# A helical minibinder against an archaeal alanine–tRNA ligase

The target was an archaeal alanine–tRNA ligase, the enzyme that attaches alanine to its tRNA, and the sequence used may be just one domain. The site spanned a helix face, the neighboring strands and their loops.

Target sequence: MHLRTSGGGSGGAVERDGVRYIILEGSGDLRNLQGMAAELTRDASQPTVAVLGSRDDGGKLLVSLTEDSLASERHEASEVLSAISGHIGGSGGGSPTIAQGGGSNPDGLDAALAAARTHLGLD

Starting binder, 83 residues: SMMKSVNELIDIAKENIEDPTSFLALKDFKYLKKLIIEYYENGKDEDIKEKIIKQVYAVLDFLGDDYPEENKLLKEILEEVES

Predicted complex (target, then binder):
């Protein structure tokens, strides 16, 4: 499965200074987001920051960073989550490399993902 | 001991590494082990104790009900650090 569109412009990936950033809405529950995050961040030769959200089971957010890489040197997953979880009326927690949360306002998901782009310096 | 429990958590996650949740949880268990080492190296510092407690609750939430062996070990860590 391709996670980015070629030539389309609106794809899920941005590369900056050796780190791939994937900020997108997935589907399903947190378990589904975990599966996506593991696939996206598993390869240490492709440092990745993944910020995934869903509104299918309430507002859900998951942030995963490729361990032992430029992604985890540059960012902390729990800090990213803290910066954005308020948009879905929620909270969460985790470690520097994996964090998740949920909230009562799934309609805020688009705002949360936009805030992630701003927090990560991608705007 | 907390060290015995967290090392067992790491071993379990490595044995189940093909499971996406276990792969991600391994990151949490390694971080928890780092906090536990720092706790003992810094005279059972109260700020590090609080970080361990927060991390255990976060990992219990991350894993959910489908990981009963891991949840038991996490609860043992919680009981020991709070005793």
């Amino acid at each position: 499965m391709h996670l980015r569109t070629s030539g389309g412009g609106s794809g899920g990936a941005v590369e900056r200074d050796g780190v791939r950033y994937i900020i997108l809405e997935g589907s399903g529950d947190l378990r589904n987001l975990q599966g996506m995050a593991a696939e996206l961040t598993r390869d240490a030769s492709q440092p990745t920051v993944a910020v995934l959200g869903s509104r299918d089971d309430g507002g859900k957010l998951l942030v995963s960073l490729t361990e032992d890489s430029l992604a985890s040197e540059r960012h902390e997953a729990s800090e990213v989550l803290s910066a954005i979880s308020g948009h879905i009326g929620g909270s969460g927690g985790g470690s520097p490399t994996i964090a998740q949360g949920g909230g009562s306002n799934p309609d805020g998901l688009d705002a949360a993902l936009a805030a992630a782009r701003t927090h990560l310096g991608l705007d | 001991s907390m060290m015995k429990s967290v090392n067992e958590l790491i071993d379990i996650a490595k044995e189940n590494i093909e499971d996406p949740t276990s792969f991600l949880a391994l990151k949490d268990f390694k971080y928890l082990k780092k906090l536990i080492i720092e706790y003992y190296e810094n005279g059972k510092d109260e700020d590090i104790k609080e970080k361990i407690i927060k991390q255990v609750y976060a990992v219990l939430d991350f894993l959910g009900d489908d990981y009963p062996e891991e949840n038991k070990l996490l609860k043992e860590i919680l009981e020991e650090v709070e005793s």

All structures here were computed, and all outcomes reflect predictions rather than measured affinities.

In the starting model, the binder's helix 2 laid P20, F23 and L24 against the target helix, while K27, D28, K30 and Y31 reached toward the target's strands and loops. Binder D61, F62 and L63 on helix 3, with D66 just beyond, met target R31, Q34, I98 and Q100. Each round was built on and compared with the best design so far, called the template.

## Helix 3 and the surrounding surface

Round 1 combined P20R, D61E and Y67I, which our calculations indicated strongly disfavored complex formation. Binder P20 had rested on target G35, D61 had hydrogen-bonded to target Q100, and Y67 had grazed target R31. The variant could not be docked with confidence. A glycine lets a partner come very close, so arginine may have been a poor replacement for compact proline, but the other substitutions could also have been responsible.

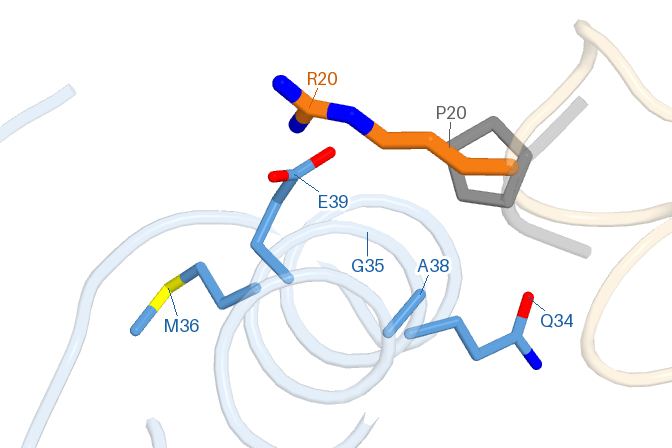
P20R near target Q34, G35 and A38, with the old side chain gray, the new one orange and target residues blue. Only one of the repeated predictions is pictured each time, with dashes for its possible hydrogen bonds; the description keeps to bonds found in a majority of the models.

Round 2 brought D28N, E50Q and F62M, and the variant was predicted to bind better than the template. Binder N28 kept the hydrogen bond to target S95 while shedding a negative charge, and position 50 stayed off the interface. M62 retained the packing on target Q100 and the backbone hydrogen bond to Q34, adding another to R31. It gave up phenylalanine's packing on Q34 and I98. Elsewhere, binder T21 lost its bond to target R31, and K27 its packing on target E67. Flexible methionine may have let the backbone settle more favorably, though its share of the gain was not isolated. All three substitutions entered the template.

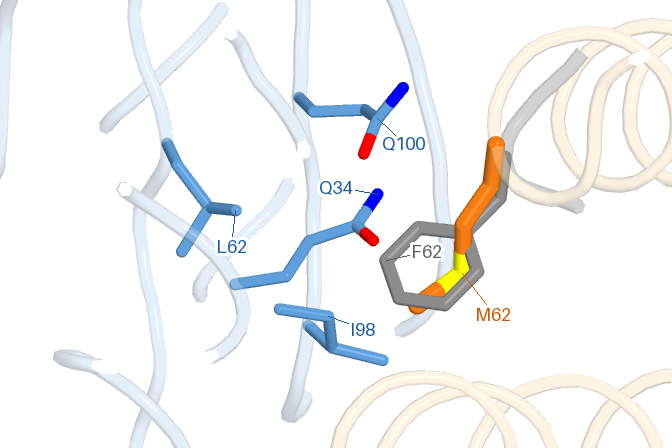
F62M beside target Q34, L62, I98 and Q100.

For round 3, with K4T, L26A and S83G, predicted binding moved in neither direction. None of these binder positions touched the target steadily, before or after. Binder K27 and M62 regained their packing on target E67 and I98, respectively, without evident benefit, and the template stayed.

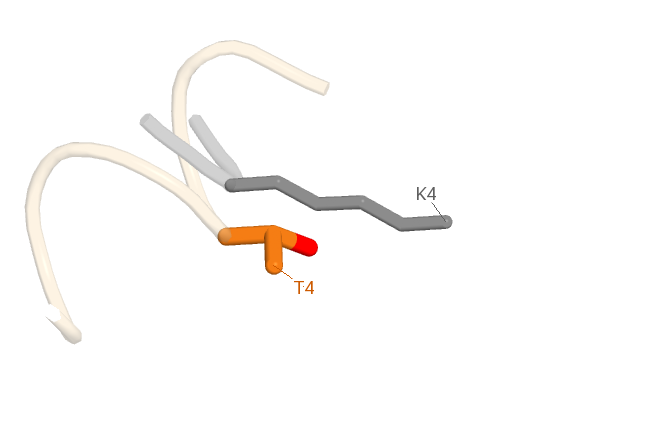
K4T, with no target residue near enough to be drawn.

## The binding face of helix 2

Round 4 entered P20K, F23I and L24Y, and the computed verdict was a severely impaired binder. Besides the proline's contact, binder F23 had covered target A38 and R42, and L24 had nestled among target Q34, A38 and I98. This largely nonpolar patch was reshaped all at once, and no reliable complex emerged.

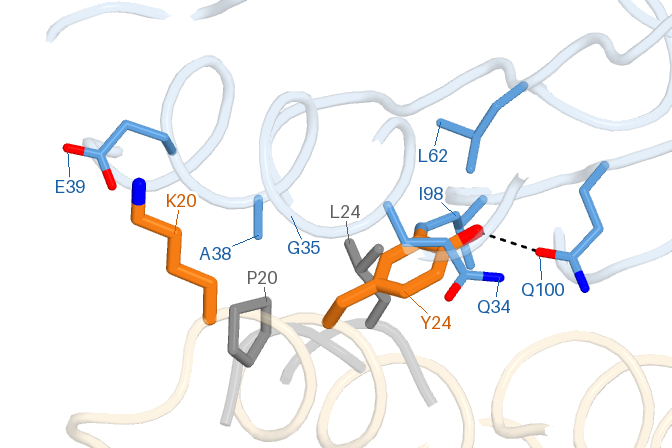
L24Y and P20K with target Q34, G35, A38 and I98.

In round 5, the model reported greatly impaired binding for P20E, K30Y and A58L, with no trustworthy placement. Tyrosine could not reproduce the salt bridge from binder K30 to target E67. Binder P20 and A58 had each sat against a target glycine, G35 and G93, where larger side chains might have held the chains apart.

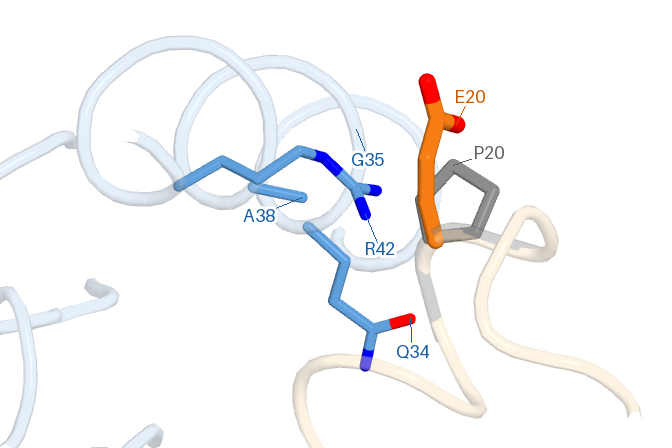
P20E facing target Q34, G35, A38 and R42.

Round 6 paired P20V with K27N, and the calculations weighed heavily against the complex, leaving its geometry uncertain. Binder K27 had lain along target T97 and I98 and hydrogen-bonded to the backbone of L65. Asparagine lacks that reach, while valine, though small and nonpolar, lacks the ring that fixes proline's backbone. Either could have mattered.

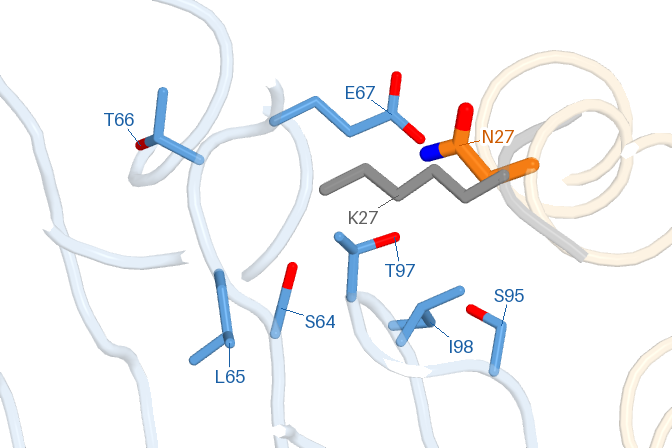
K27N near target L65, E67, T97 and I98.

With L24Y and D66E, round 7 was expected to bind far worse than the template. Again there was no dependable docking. Glutamate preserved the charge with which binder D66 had paired with target R31, though on a longer arm. That made me more suspicious of the large, polar-tipped tyrosine in leucine's niche, but neither substitution was tested alone.

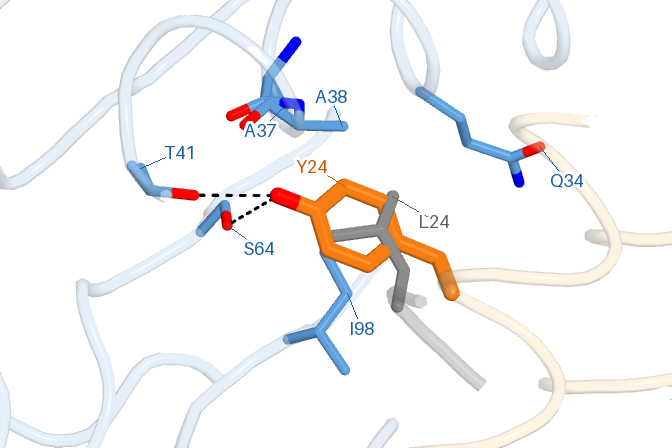
L24Y among target Q34, A37, A38 and I98.

Round 8 tried P20S and Y31L, and predicted binding went sharply downward. Binder Y31 had spread its ring over target S95 and P96, a flat contact that leucine would struggle to copy. Serine removed the proline's nonpolar surface opposite target G35. With no convincing complex to inspect, the two effects could not be separated.

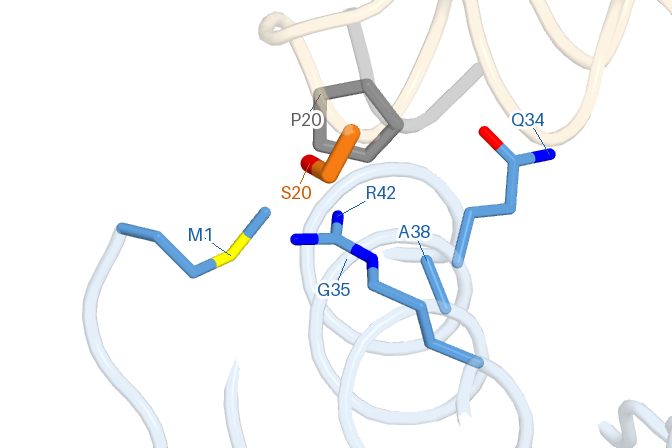
P20S opposite target Q34, G35 and A38.

The round 9 variant, N28L with M62I, was judged computationally to be a much poorer binder. Binder L28 traded the hydrogen bond to target S95 for packing on G94, S95 and I98, while I62 made the same contacts as methionine. The lost polar bond was a plausible cause, although isoleucine's branching may also have fitted the helix less well. The round 2 template remained.

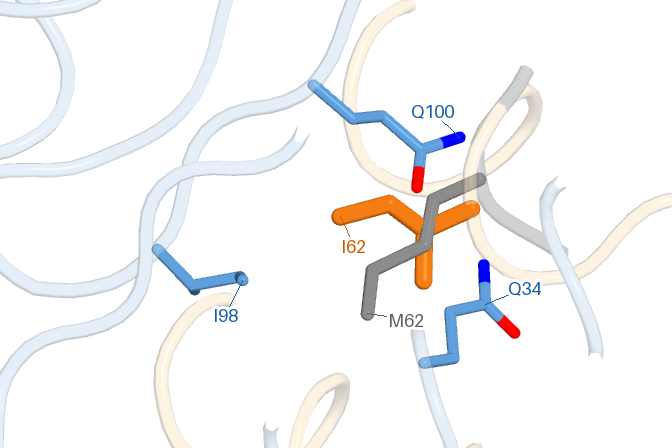
M62I next to target Q34, I98 and Q100.

## The loop before helix 2 and the interface rim

For E18D and V59S in round 10, the model returned improved binding. The shorter D18, in the binder loop, brushed target R42, while position 59 made no steady contact in either form. The clearer changes were indirect: the backbone of binder I17 hydrogen-bonded to target R42, K27 packed on target E67, and M62 on target I98. The binder may have seated differently, but similar packing had brought no gain in round 3, so the contacts explained this only partly. Both substitutions were kept.

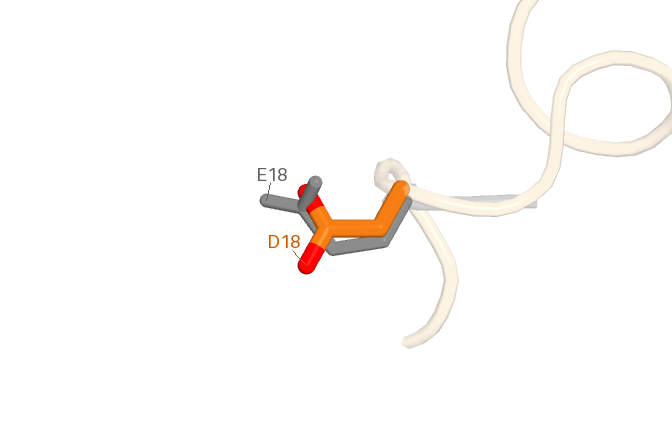
E18D, with no target residue within drawing range.

Round 11 introduced I17S and L26A, which our calculations found roughly neutral toward complex formation. Binder S17 kept the hydrogen bond to target R42, as a backbone contact need not depend on the side chain. Position 26 again stayed clear of the target. Neither substitution was adopted.

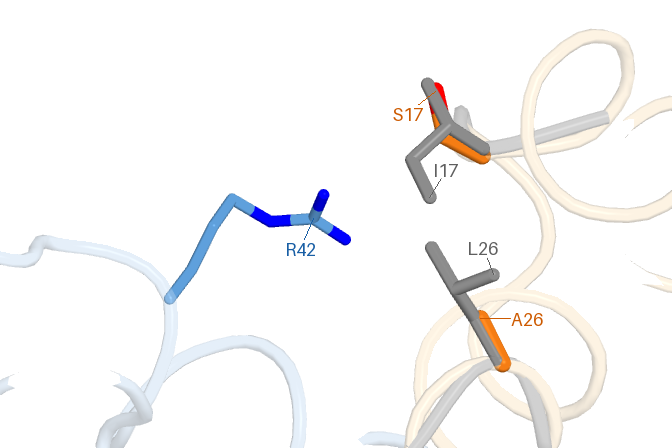
I17S and L26A, shown with target R42.

Round 12, carrying S5A, S22M and Q55A, was predicted to bind about as well as the template, which was retained. Binder positions 5 and 22 made no steady contacts, and A55 lost glutamine's light touch on target G94 and S95. The bond from binder I17 to target R42 also disappeared, suggesting that it contributed little.

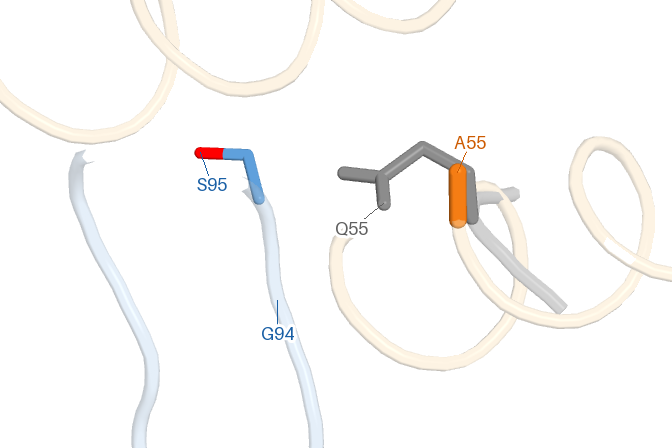
Q55A near target G94 and S95.

In round 13, I17D, L24T and K30Y sent predicted binding steeply down, and no credible binding mode was found. Threonine offered less nonpolar surface than binder L24 to target A38 and I98, and tyrosine again removed the charge opposite target E67. Since position 17 had tolerated serine, those seemed likelier causes, though aspartate there could not be cleared.

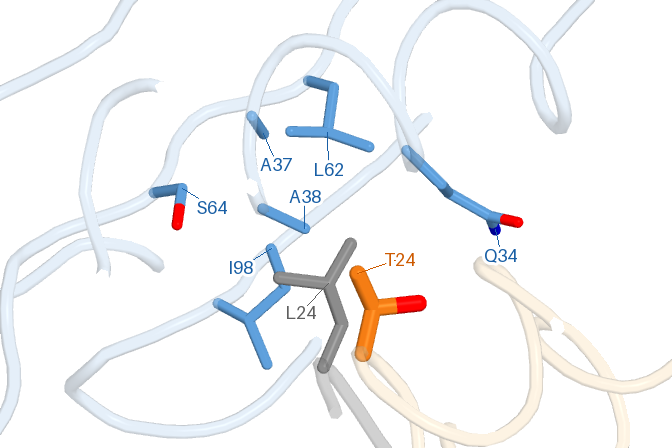
L24T facing target Q34, A37, A38 and I98.

Round 14 combined E38A, K54D and Q55V, for a computed verdict of an improved binder. Binder positions 38 and 54 had no steady target contacts, and V55 only skimmed target G94. Nearby, binder A58 came to pack on target G93. Helix 3 may have approached this glycine-rich stretch more snugly, although no single substitution could be credited. This became the template.

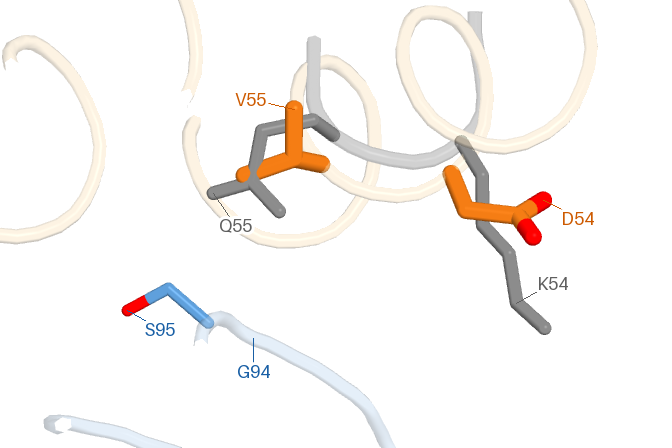
Q55V and K54D alongside target G94 and S95.

## The center of the interface

The model's output for round 15, with F23W, K27E and A58R, was drastically impaired binding. Binder W23 covered target A38 and R42 as phenylalanine had, and R58 extended along target G92, G93 and G94. Binder E27 gained a hydrogen bond to target T97, but lost the one to the L65 backbone and put a negative charge beside E67. That repulsion was the most obvious suspect, with added bulk possibly contributing.

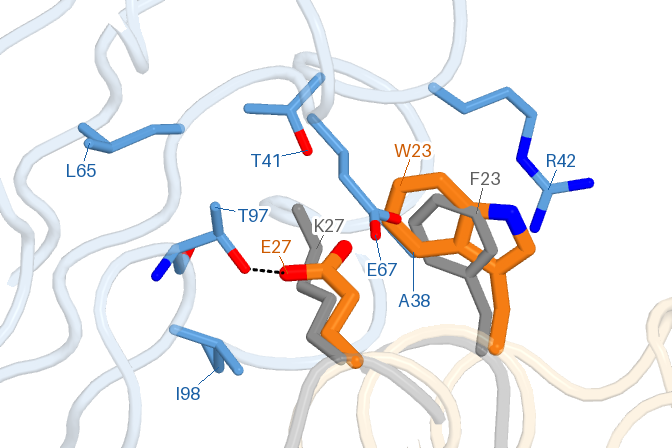
K27E and F23W with target A38, R42, L65, E67 and T97.

Round 16 made P20Q, L24V and G64K, and the calculations strongly disfavored the resulting complex. Binder Q20 hydrogen-bonded to the backbone of target G35 and reached A38, while the shorter V24 lost leucine's contact with target A37. Binder position 64 still only grazed target R31, now with a like charge. Binder K27 gained a bond to target S64, but M62 lost its backbone bond to target Q34. The new polar contacts apparently could not offset a poorer fit.

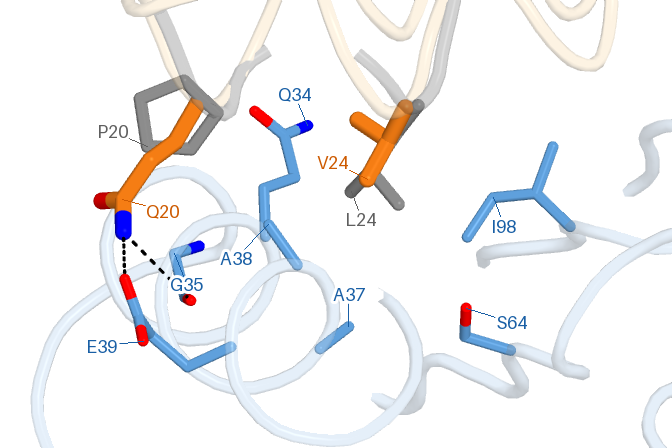
L24V and P20Q against target Q34, G35, A37 and A38.

Against the template, round 17's F23E, L24F and N28M were expected to bind much more weakly. Binder E23 swapped aromatic packing for a salt bridge to target R42, F24 reached further to target L62 and S64, and M28 replaced the bond to target S95 with packing. Meanwhile, binder K27 lost its hold on target L65 and T97, and K30 its salt bridge to target E67. The larger side chains may have levered that end of helix 2 out of place.

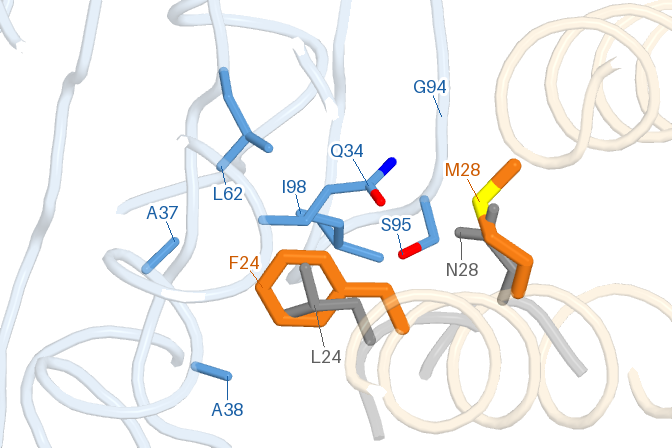
L24F and N28M among target A37, L62, S95 and I98.

For N28S, M62Y and D66N in round 18, the predicted direction was far downward. Binder Y62 preserved methionine's contacts, but S28 seemed too short to bond to target S95, and neutral N66 lost the salt bridge to target R31. Binder A58 also left target G93. Losing polar anchors at separate parts of the site could account for the drop.

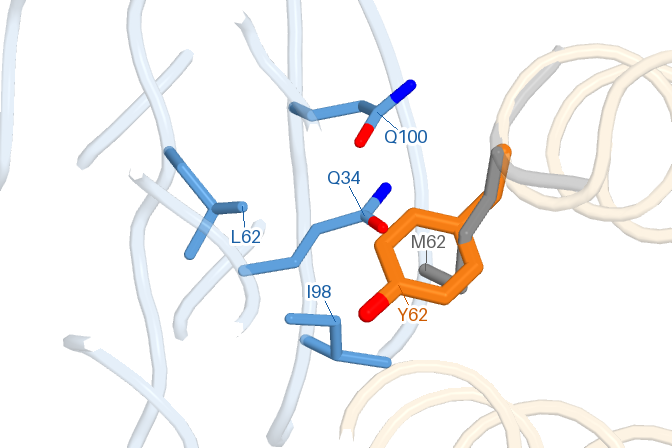
M62Y beside target Q34, L62, I98 and Q100.

Round 19 entered P20A, N28S and M62W, and the modelled verdict was a greatly weakened binder. Binder A20 made only glancing contact with the target helix, and S28 again missed the bond to target S95. W62 added packing on target Q34 and L62 but lost its backbone bond to Q34, while binder A58 slipped off target G93. The bulky ring may have pushed helix 3 outward.

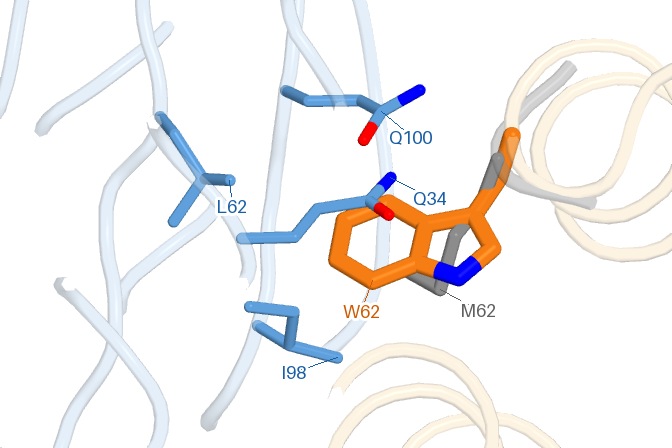
M62W with target Q34, L62, I98 and Q100.

## What this target wants

The best design was the round 14 template, carrying E18D, D28N, E38A, E50Q, K54D, Q55V, V59S and F62M. It had a confidently modelled interface and was predicted to bind far better than the start.

Final sequence: SMMKSVNELIDIAKENIDDPTSFLALKNFKYLKKLIIAYYENGKDEDIKQKIIDVVYASLDMLGDDYPEENKLLKEILEEVES

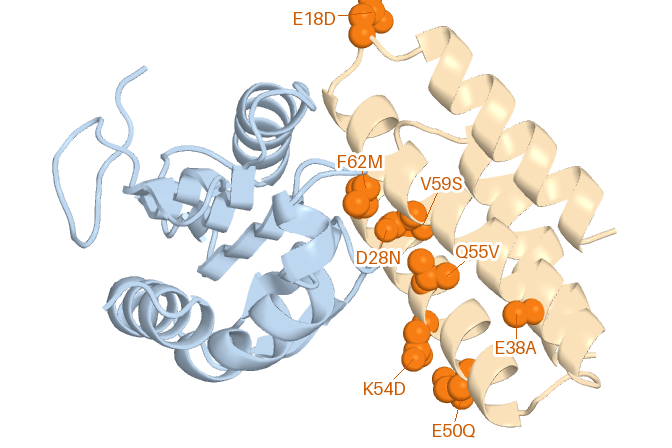
The final complex, with the target pale blue, the binder pale orange and side chains differing from the start as orange spheres.

The predictions favored a close nonpolar fit on the target helix: binder P20 on target G35, F23 over A38 and R42, and L24 between the helix and I98. Every variant replacing one of these fared much worse, though always with other substitutions present.

Around that patch, they favored long, positive side chains at binder 27 and 30 near target E67, an amide at 28 for target S95, an aromatic ring at 31 over P96, and a small residue at 58 against G93. Flexible M62 sat in the best design, its backbone bonding to target R31 and Q34. Binder T21 also bonded to Q34, D61 to Q100, and D66 and the L63 backbone to R31.

The predictions argued against bulk opposite the target's glycines, resizing binder L24, placing an acid near target E67, and trading the S95 hydrogen bond for nonpolar packing. They favored keeping the central contacts intact while varying the rim, where substitutions were often tolerated and sometimes helped.